# Mutating a nanobody against a bacterial ferritin

The target was ferritin from a Tissierellia bacterium, a member of a well-known family of iron-storage proteins. Its binding site combined a helical surface, partly hydrophobic, with a loop rich in charged residues.

Target sequence: MNKELLKGLVEQINLELQSAYIYFGMASYLEESGFAGFSHWMKVQVKEEVSHAMRIYDFLQERGEHIEMLPFEKVDVDYDSVLDVWEKSLVHEKFITASIDKLANLAFDLKDFSAMGMLQWFVDEQVEEEDHFGGAVAQLQMAEGKGSTMLMLDREFGRREG

Starting nanobody: QVQLQESGGGLVQAGGSLRLSCTTSGLTLSLYYLSWFRQAPGEEREFVGAISRSGGSTDYADSVKGRFTISRDNAKNTFYLQMNSLKTEDTAVYYCAASPFRSATLLAGYAYWGQGTQVTVSS

In silico complex, binder last:
């Protein structure tokens, strides 16, 4: 495998696990704020991000590559509101989309088609991720922090399955 | 379109001070962690310091701790690096960077980078 692409894929494993950790910090804030449903939604996302990291990891192992493990950064556990959590989450997901697109473009330019095939799954997945997070932002904006509406959304978000 | 642009670099004598500015456009600055990096010729880009989204928390590389201060003005879409007690070892190209999450030394965690500004510290 090209060394730049390998480095980028190893860094992407770390970014996916960092995303899991970020969402876990958000779940902590949501639980402490009294919103078990919103917290559950984020804990489901934590598990999904771990599975995303494992997908890249498994691909690199199948390619016979050496995988270096990178450190994690400390995450936030304090936010201004439930809406603030999802707004920041959407910004983060857009960053991950850009990171995936950069790697997919590199794999394509290198004609590494098995890497491009693996990355295509992530390209498609990020379309759904941005849609889910964007939809959540829109609902929370419409709620305007109103207590009965927030409790209704909390229960609805708590129905999320993995 | 997101843009970050550094300014305020130049030549300064050792022991002197300089203030770098990073002007941003196309992003809601309050949603980002902001960092400064530097790169001397032939070296890898190294972390200088970071400031939280709220400005309530800062982190600095040991080599600059106590001499450099990061601040942000979200209303002006700008953040700053105040460099005091400059040493010849501080000579580098300085870059500003923004990340949607807390990212200190992980370069891949930064969504946006400036073009860099040269700082030269003479003896």
């Amino acid at each position: 495998m090209n060394k730049e692409l390998l480095k980028g894929l190893v860094e992407q494993i770390n970014l996916e696990l960092q995303s899991a950790y970020i969402y876990f910090g958000m779940a902590s804030y949501l639980e402490e704020s009294g919103f078990a449903g919103f917290s559950h939604w984020m804990k489901v996302q934590v598990k999904e991000e771990v599975s995303h990291a494992m997908r890249i990891y498994d691909f690199l192992q199948e390619r016979g590559e050496h995988i270096e493990m990178l450190p994690f950064e400390k995450v936030d556990v304090d936010y201004d509101s439930v809406l603030d959590v999802w707004e920041k989450s959407l910004v983060h997901e857009k960053f991950i989309t850009a990171s995936i697109d950069k790697l997919a473009n590199l794999a394509f330019d290198l004609k590494d088609f098995s890497a491009m095939g693996m990355l295509q799954w992530f390209v498609d997945e990020q379309v759904e991720e941005e849609d889910h997070f964007g939809g959540a932002v829109a609902q929370l904006q419409m709620a305007e922090g109103k207590g009965s509406t927030m409790l209704m959304l909390d229960r609805e978000f708590g129905r999320r399955e993995g | 379109q997101v843009q970050l642009q550094e300014s305020g670099g130049g030549l300064v004598q050792a022991g002197g001070s300089l203030r770098l500015s990073c002007t941003t456009s196309g992003l809601t600055l309050s949603l980002y962690y902001l960092s400064w990096f530097r790169q001397a010729p032939g070296e890898e880009r190294e972390f200088v310091g970071a400031i939280s989204r709220s400005g309530g928390s800062t982190d600095y590389a040991d080599s600059v701790k106590g001499r450099f201060t990061i601040s942000r003005d979200n209303a002006k879409n700008t953040f700053y690096l105040q460099m005091n007690s400059l040493k010849t070892e501080d000579t580098a190209v300085y870059y500003c960077a923004a990340s949607p999450f807390r990212s200190a030394t992980l370069l891949a965690g930064y969504a946006y980078w400036g073009q860099g500004t040269q700082v030269t510290v003479s003896s």

Numbering runs sequentially along each chain, without an antibody numbering scheme. The target's helices contributed Leu15, Ile22, Val91, His92 and Phe95, along with Glu11, Asn14, Gln18 and Lys88, while the loop supplied Glu73, Lys74 and Asp76. All three of the nanobody's binding loops, CDR1 to CDR3, met this site.

Every structure and binding outcome here was predicted by computation, and none was measured. Each step made one mutation in the incumbent, the best design so far.

## Step 1: L106H

Introducing L106H was predicted to lower binding sharply. The binder's Leu106, in CDR3, had only grazed the target's Asn14, Leu15 and Glu73, and the histidine variant could not be placed reliably. Such light contact hardly explains the loss, though a polar ring may have disturbed the loop's own packing.

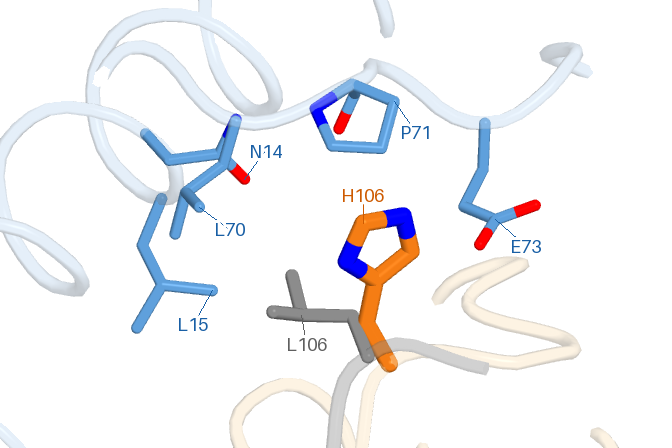
L106H, laid onto the earlier design's pose near target Asn14, Leu15 and Glu73, with the old side chain gray, the new one orange and target residues blue. The close-ups each come from a single predicted structure, whose polar contacts are dashed; only those that persist from model to model count as bonds in the text.

## Step 2: L106R

For L106R, the predicted outcome was a binder far looser than the incumbent. Arginine could in principle pair with the target's nearby Glu73, yet no dependable binding arrangement emerged. Leucine's hydrophobic character may have mattered more than an available opposite charge.

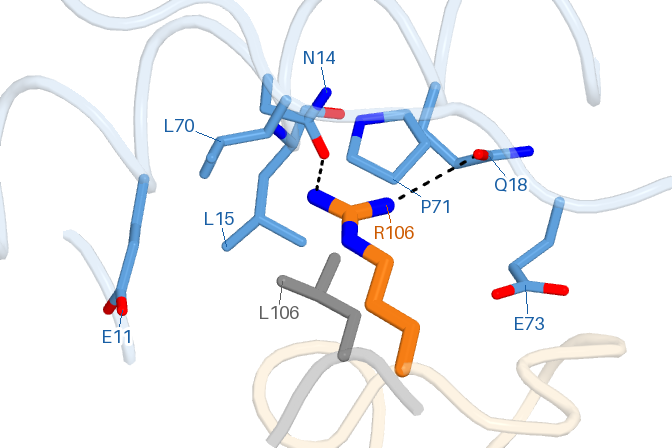
L106R beside target Glu11, Asn14, Leu15, Gln18 and Glu73.

## Step 3: Y33I

Predicted affinity following Y33I turned out much lower. The binder's Tyr33, in CDR1, had formed a hydrogen bond with the target's Asp76. Isoleucine is shorter and has no side-chain donor, so it could not supply that bond, which may be why the variant's position became uncertain.

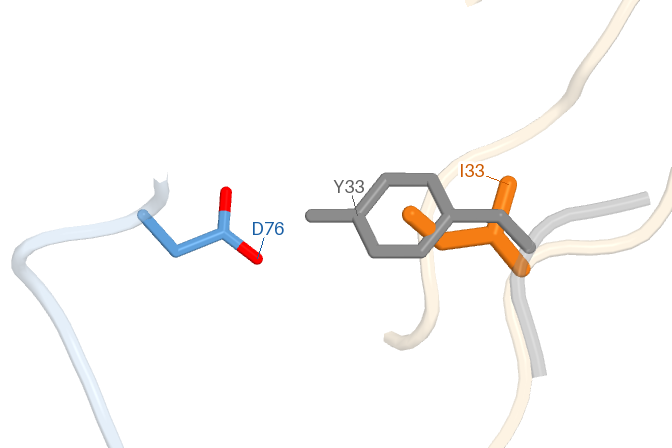
Y33I beside target Asp76.

## Step 4: P100L

The P100L variant was predicted to bind far less strongly than the incumbent. Pro100, in the binder's CDR3, had rested against the target's Val91, His92 and Phe95, whereas leucine yielded no convincing complex. Both residues are nonpolar, so the patch may have needed proline's compact ring or its restraint on the backbone.

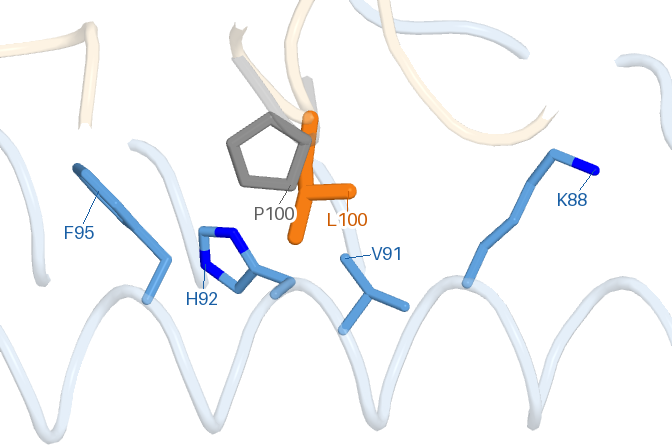
P100L, laid onto the earlier design's pose, with target Lys88, Val91, His92 and Phe95.

## Step 5: Y33Q

Y33Q left the binder's predicted hold on the target much looser. Unlike isoleucine, glutamine can donate a hydrogen bond, but the model again found no trustworthy placement. Together, the two substitutions suggested that the bond to the target's Asp76 depended on tyrosine's reach and rigid ring as well as its hydroxyl.

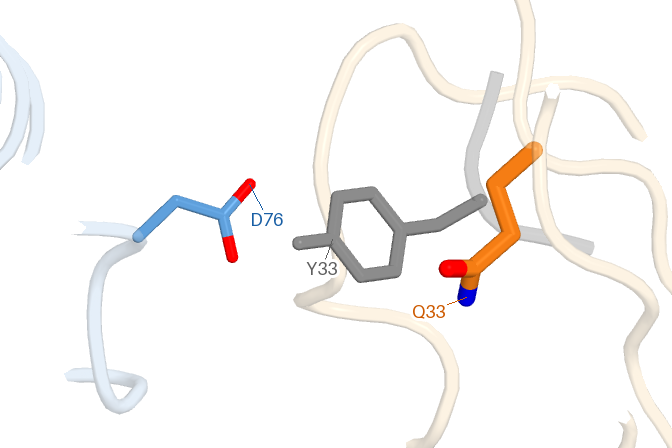
Y33Q near target Asp76.

## Step 6: T105R

With T105R on the binder, computed affinity decreased steeply. Thr105, in CDR3, had made a backbone hydrogen bond with the target's Glu73, and the arginine variant had no well-defined docking position. Threonine's short, branched side chain may have helped set the loop's shape, a role that a favorable charge would not replace.

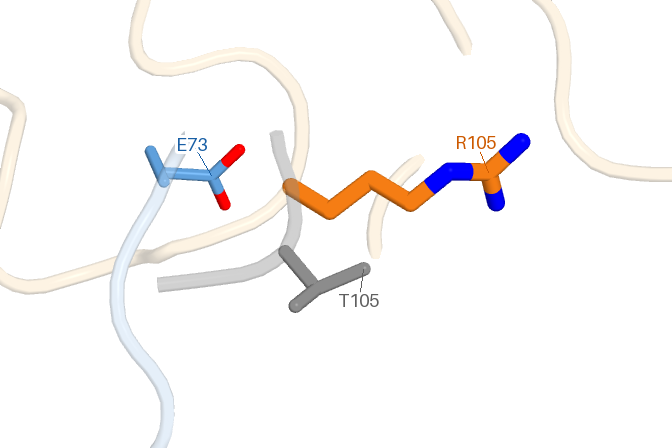
T105R next to target Glu73.

## Step 7: G109S

Introducing G109S was predicted to leave binding roughly intact. The binder's Gly109, in CDR3, had brushed the target's Leu15 and Phe95, and serine did the same. The small polar side chain was accommodated but added no evident interaction, so the starting design remained the incumbent.

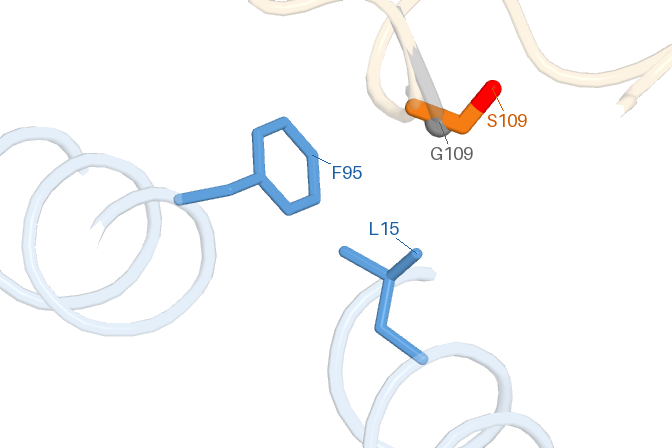
G109S with target Leu15 and Phe95.

## Step 8: R102D

For R102D, the model pointed to a far looser binder. Arg102, in CDR3, had lain against the target's Lys74, and with aspartate the complex could not be modelled with confidence. An acid might seem a good partner for lysine, but the target's Glu73 and Asp76 flanked that lysine. The loop's overall negative charge probably counted for more, and arginine's long reach was also lost.

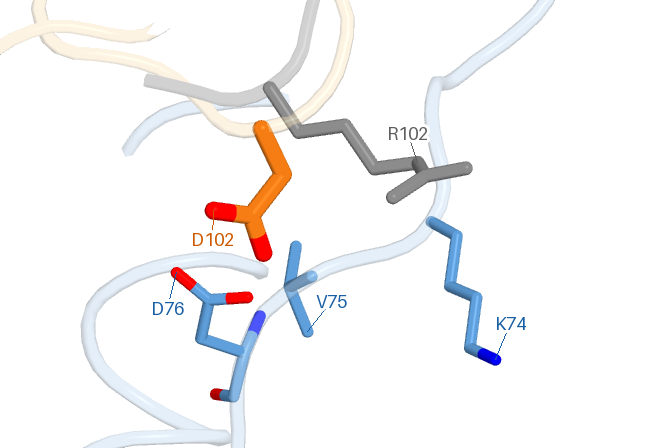
R102D, laid onto the earlier design's pose, with target Lys74, Val75 and Asp76.

## Step 9: A104R

Predicted affinity following A104R turned out higher, and this variant became the incumbent. The binder's Ala104, in CDR3, had made a backbone hydrogen bond with the target's Glu73, which Arg104 retained. It formed no salt bridge, so its contacts did not explain the gain directly. Added positive charge beside an acidic loop was a plausible contributor.

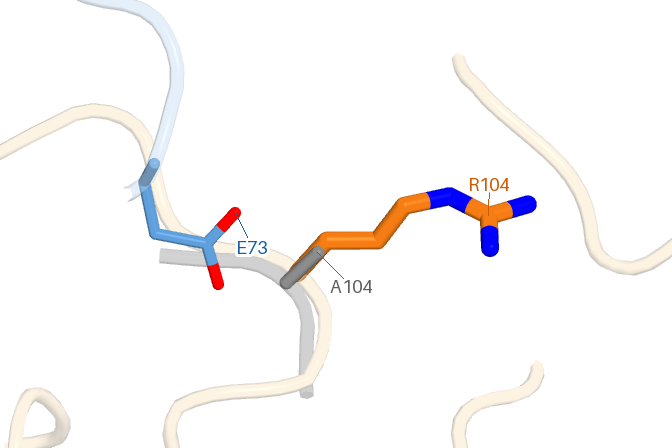
A104R alongside target Glu73.

## Step 10: L106D

The L106D variant was predicted to bind far less strongly than the new incumbent. In that design, the binder's Leu106 had a backbone hydrogen bond with the target's Glu73; with aspartate, no reliable complex appeared. Repulsion between the acids may have contributed, but histidine and arginine had also fared badly here, making the loss of hydrophobic leucine the likelier common cause.

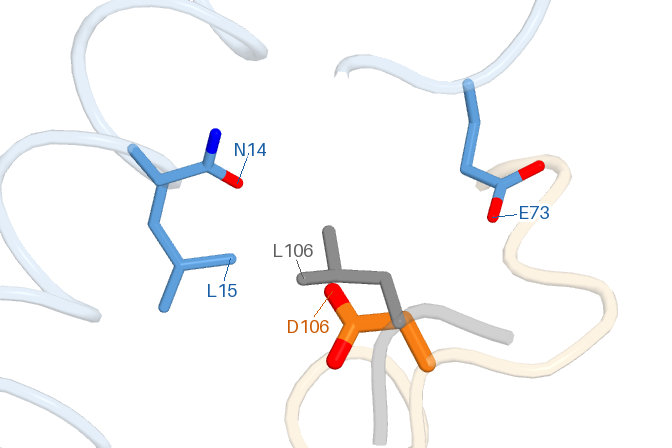
L106D near target Asn14, Leu15 and Glu73.

## Step 11: Y32Q

Y32Q left the binder's modelled grip much looser. Tyr32, in CDR1, had leaned on the target's Val91, and the glutamine variant lacked a credible binding orientation. A broad aromatic ring can cover an exposed valine, something a flexible, polar amide probably did poorly.

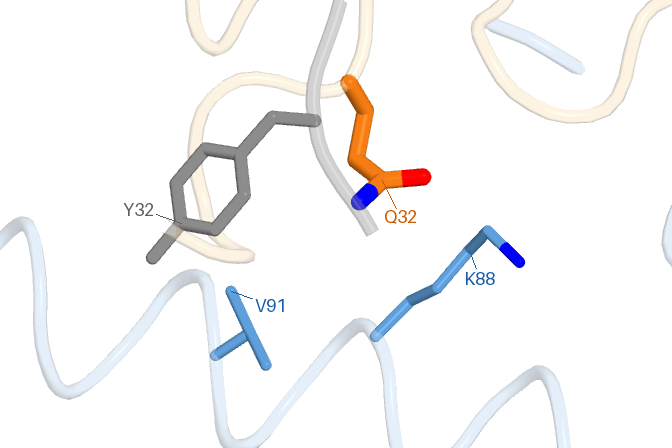
Y32Q with target Lys88 and Val91.

## Step 12: P100V

With P100V, predicted affinity fell far below the incumbent's. Valine still met the target's Val91, His92 and Phe95, as proline had. Elsewhere, the binder's Ser103 settled against the target's Glu73, while its Leu31 lost contact with Val91. Since valine reached the same partners and still did badly, both replacements of Pro100 pointed to a need for proline's particular shape and rigidity.

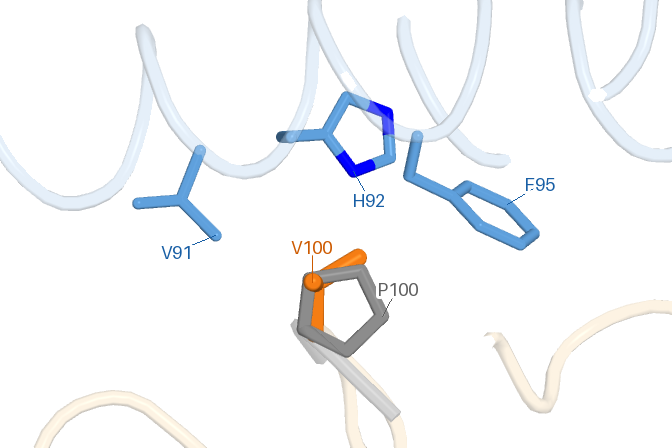
P100V facing target Val91, His92 and Phe95.

## Step 13: A108N

Introducing A108N was predicted to lower binding. The binder's Ala108, in CDR3, had sat against the target's Glu11, and asparagine kept that contact while adding a hydrogen bond to it. The new bond may not have repaid the cost of stripping water from two polar groups or fitting a larger side chain.

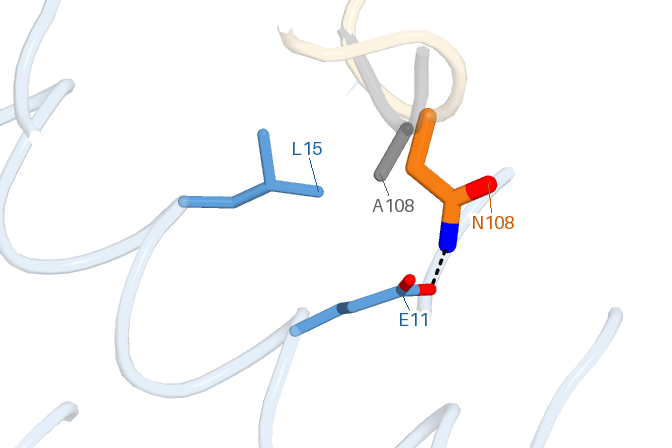
A108N beside target Glu11 and Leu15.

## Step 14: S103A

For S103A, the predicted outcome was a tighter binder, and it became the incumbent, carrying A104R with it. Serine and alanine at this CDR3 position both only skimmed the target's Glu73. Next door, the binder's Arg104 exchanged its backbone hydrogen bond with Glu73 for a packing contact. Removing the hydroxyl may have let the loop settle differently, though the contacts gave no clear cause.

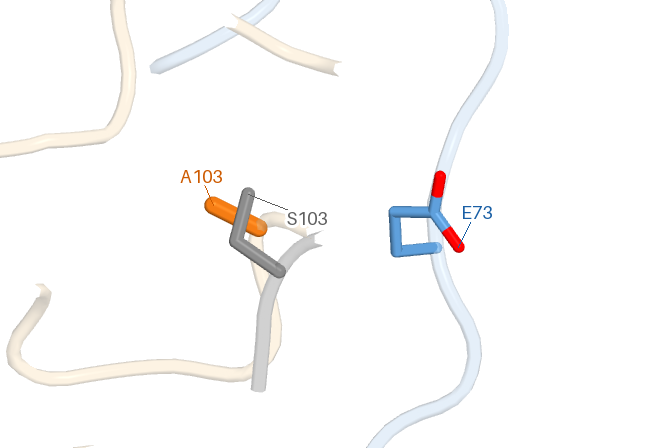
S103A close to target Glu73.

## Step 15: F101E

Computed affinity following F101E turned out much lower. Phe101, in the binder's CDR3, had nestled among the target's Gln18, Ile22, His92 and Phe95. Glutamate kept only Ile22 and His92 and brought its negative charge near the target's Asp76, while the binder's Leu106 lost its packing against Glu73. Reduced hydrophobic contact and charge repulsion probably both contributed.

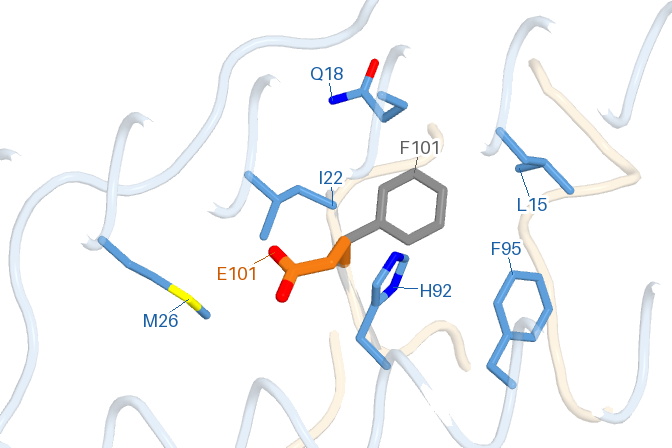
F101E among target Leu15, Gln18, Ile22, His92 and Phe95.

## Step 16: G109A

The G109A variant was predicted to bind far less strongly than the incumbent. Glycine had lightly touched the target's Leu15 and Phe95, whereas alanine grazed only Phe95. The binder's Arg104 also reverted from packing against Glu73 to a backbone hydrogen bond. These shifts did little to explain so large a drop. Size alone was an unconvincing reason too, because the larger serine had been tolerated, although in the starting design.

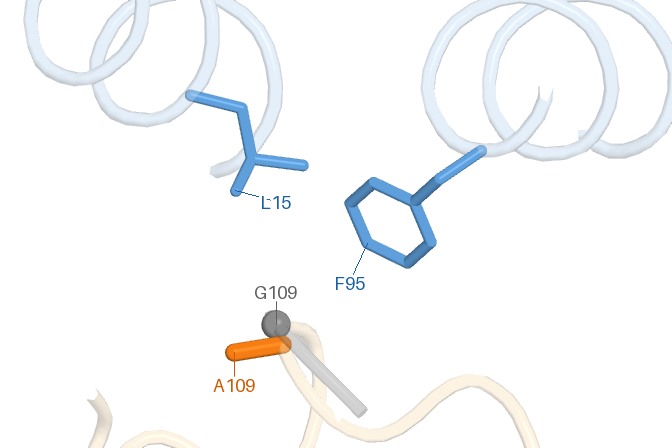
G109A near target Leu15 and Phe95.

## Step 17: F101M

F101M left the binder's predicted hold about as it was, and the incumbent kept Phe101. Methionine retained contact with the target's Gln18 and His92 and reached Leu15, but gave up Ile22 and Phe95. The binder's Arg102 gained packing against Glu73 and a hydrogen bond to the backbone of Lys74, while its Leu106 lost packing against Glu73. Set beside the glutamate result, this suggested that the pocket wanted a sizable hydrophobic group, not necessarily an aromatic one.

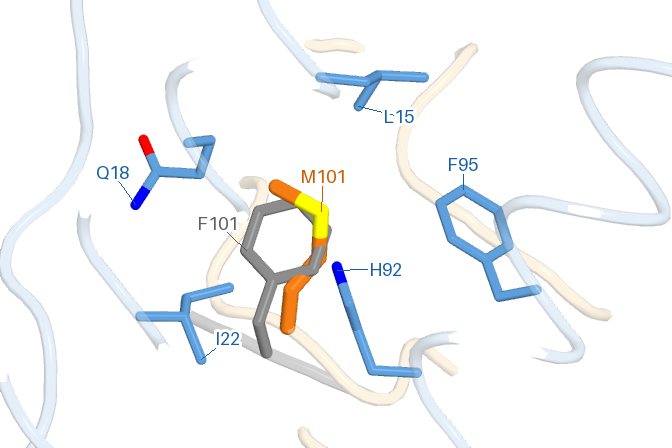
F101M among target Leu15, Gln18, Ile22, His92 and Phe95.

## Step 18: A111K

With A111K on the binder, predicted affinity decreased greatly. Ala111, in CDR3, had fitted against the target's Phe95, and the lysine variant could not be positioned with any certainty. A long, charged side chain probably suited that aromatic surface poorly, and the target's nearby Lys94 may have added repulsion.

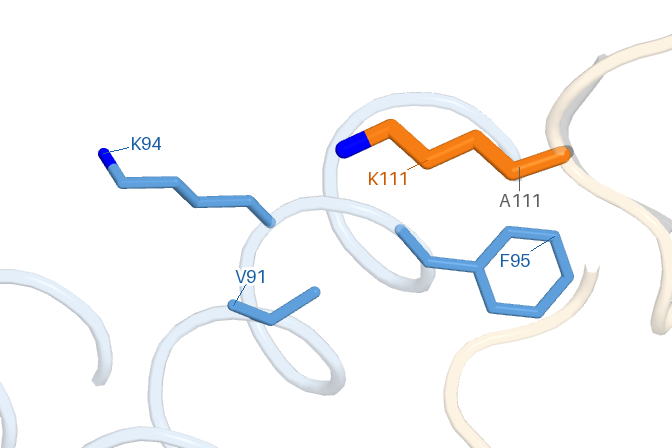
A111K beside target Val91, Lys94 and Phe95.

## The resulting design

The best design overall carried S103A and A104R. It was predicted to bind far better than the starting nanobody, with a confidently modelled interface.

Final nanobody: QVQLQESGGGLVQAGGSLRLSCTTSGLTLSLYYLSWFRQAPGEEREFVGAISRSGGSTDYADSVKGRFTISRDNAKNTFYLQMNSLKTEDTAVYYCAASPFRARTLLAGYAYWGQGTQVTVSS

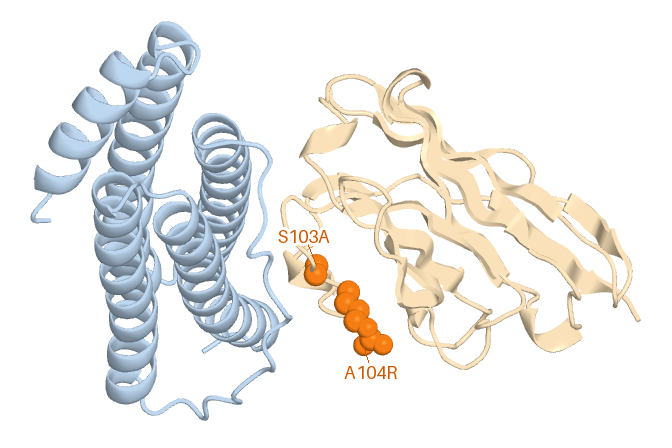
The whole final complex, with the target pale blue, the binder pale orange and the side chains changed from the start shown as orange spheres.

## What this target wants from a binder

On the target's helices, the predictions favored close, mostly nonpolar packing. The binder's Pro100 covered Val91, His92 and Phe95, and neither leucine nor valine could stand in for it. Position 101 needed a large hydrophobic side chain, with methionine matching phenylalanine. The binder's Leu31 and Tyr32 lay against Val91, while small alanines at 108 and 111 met Glu11 and Phe95.

At the target's acidic loop, the predictions favored hydrogen bonding and well-placed positive charge. Asp76 accepted a hydrogen bond from the binder's Tyr33 and formed a salt bridge with its Arg53, which was never varied. In the final design, Glu73 formed a salt bridge with the binder's Arg102 and was flanked by its Arg104 and Leu106. Both improvements came in this stretch of CDR3, with alanine at 103 and arginine at 104.

The predictions argued against acids at binder positions 101, 102 and 106, positive charge at 105, 106 and 111, and the tested replacements of Tyr32 and Tyr33. Glycine remained the safest choice at 109. Neither a nearby opposite charge nor an extra hydrogen bond was enough to improve predicted binding, and even residues that touched the target only lightly could be costly to replace.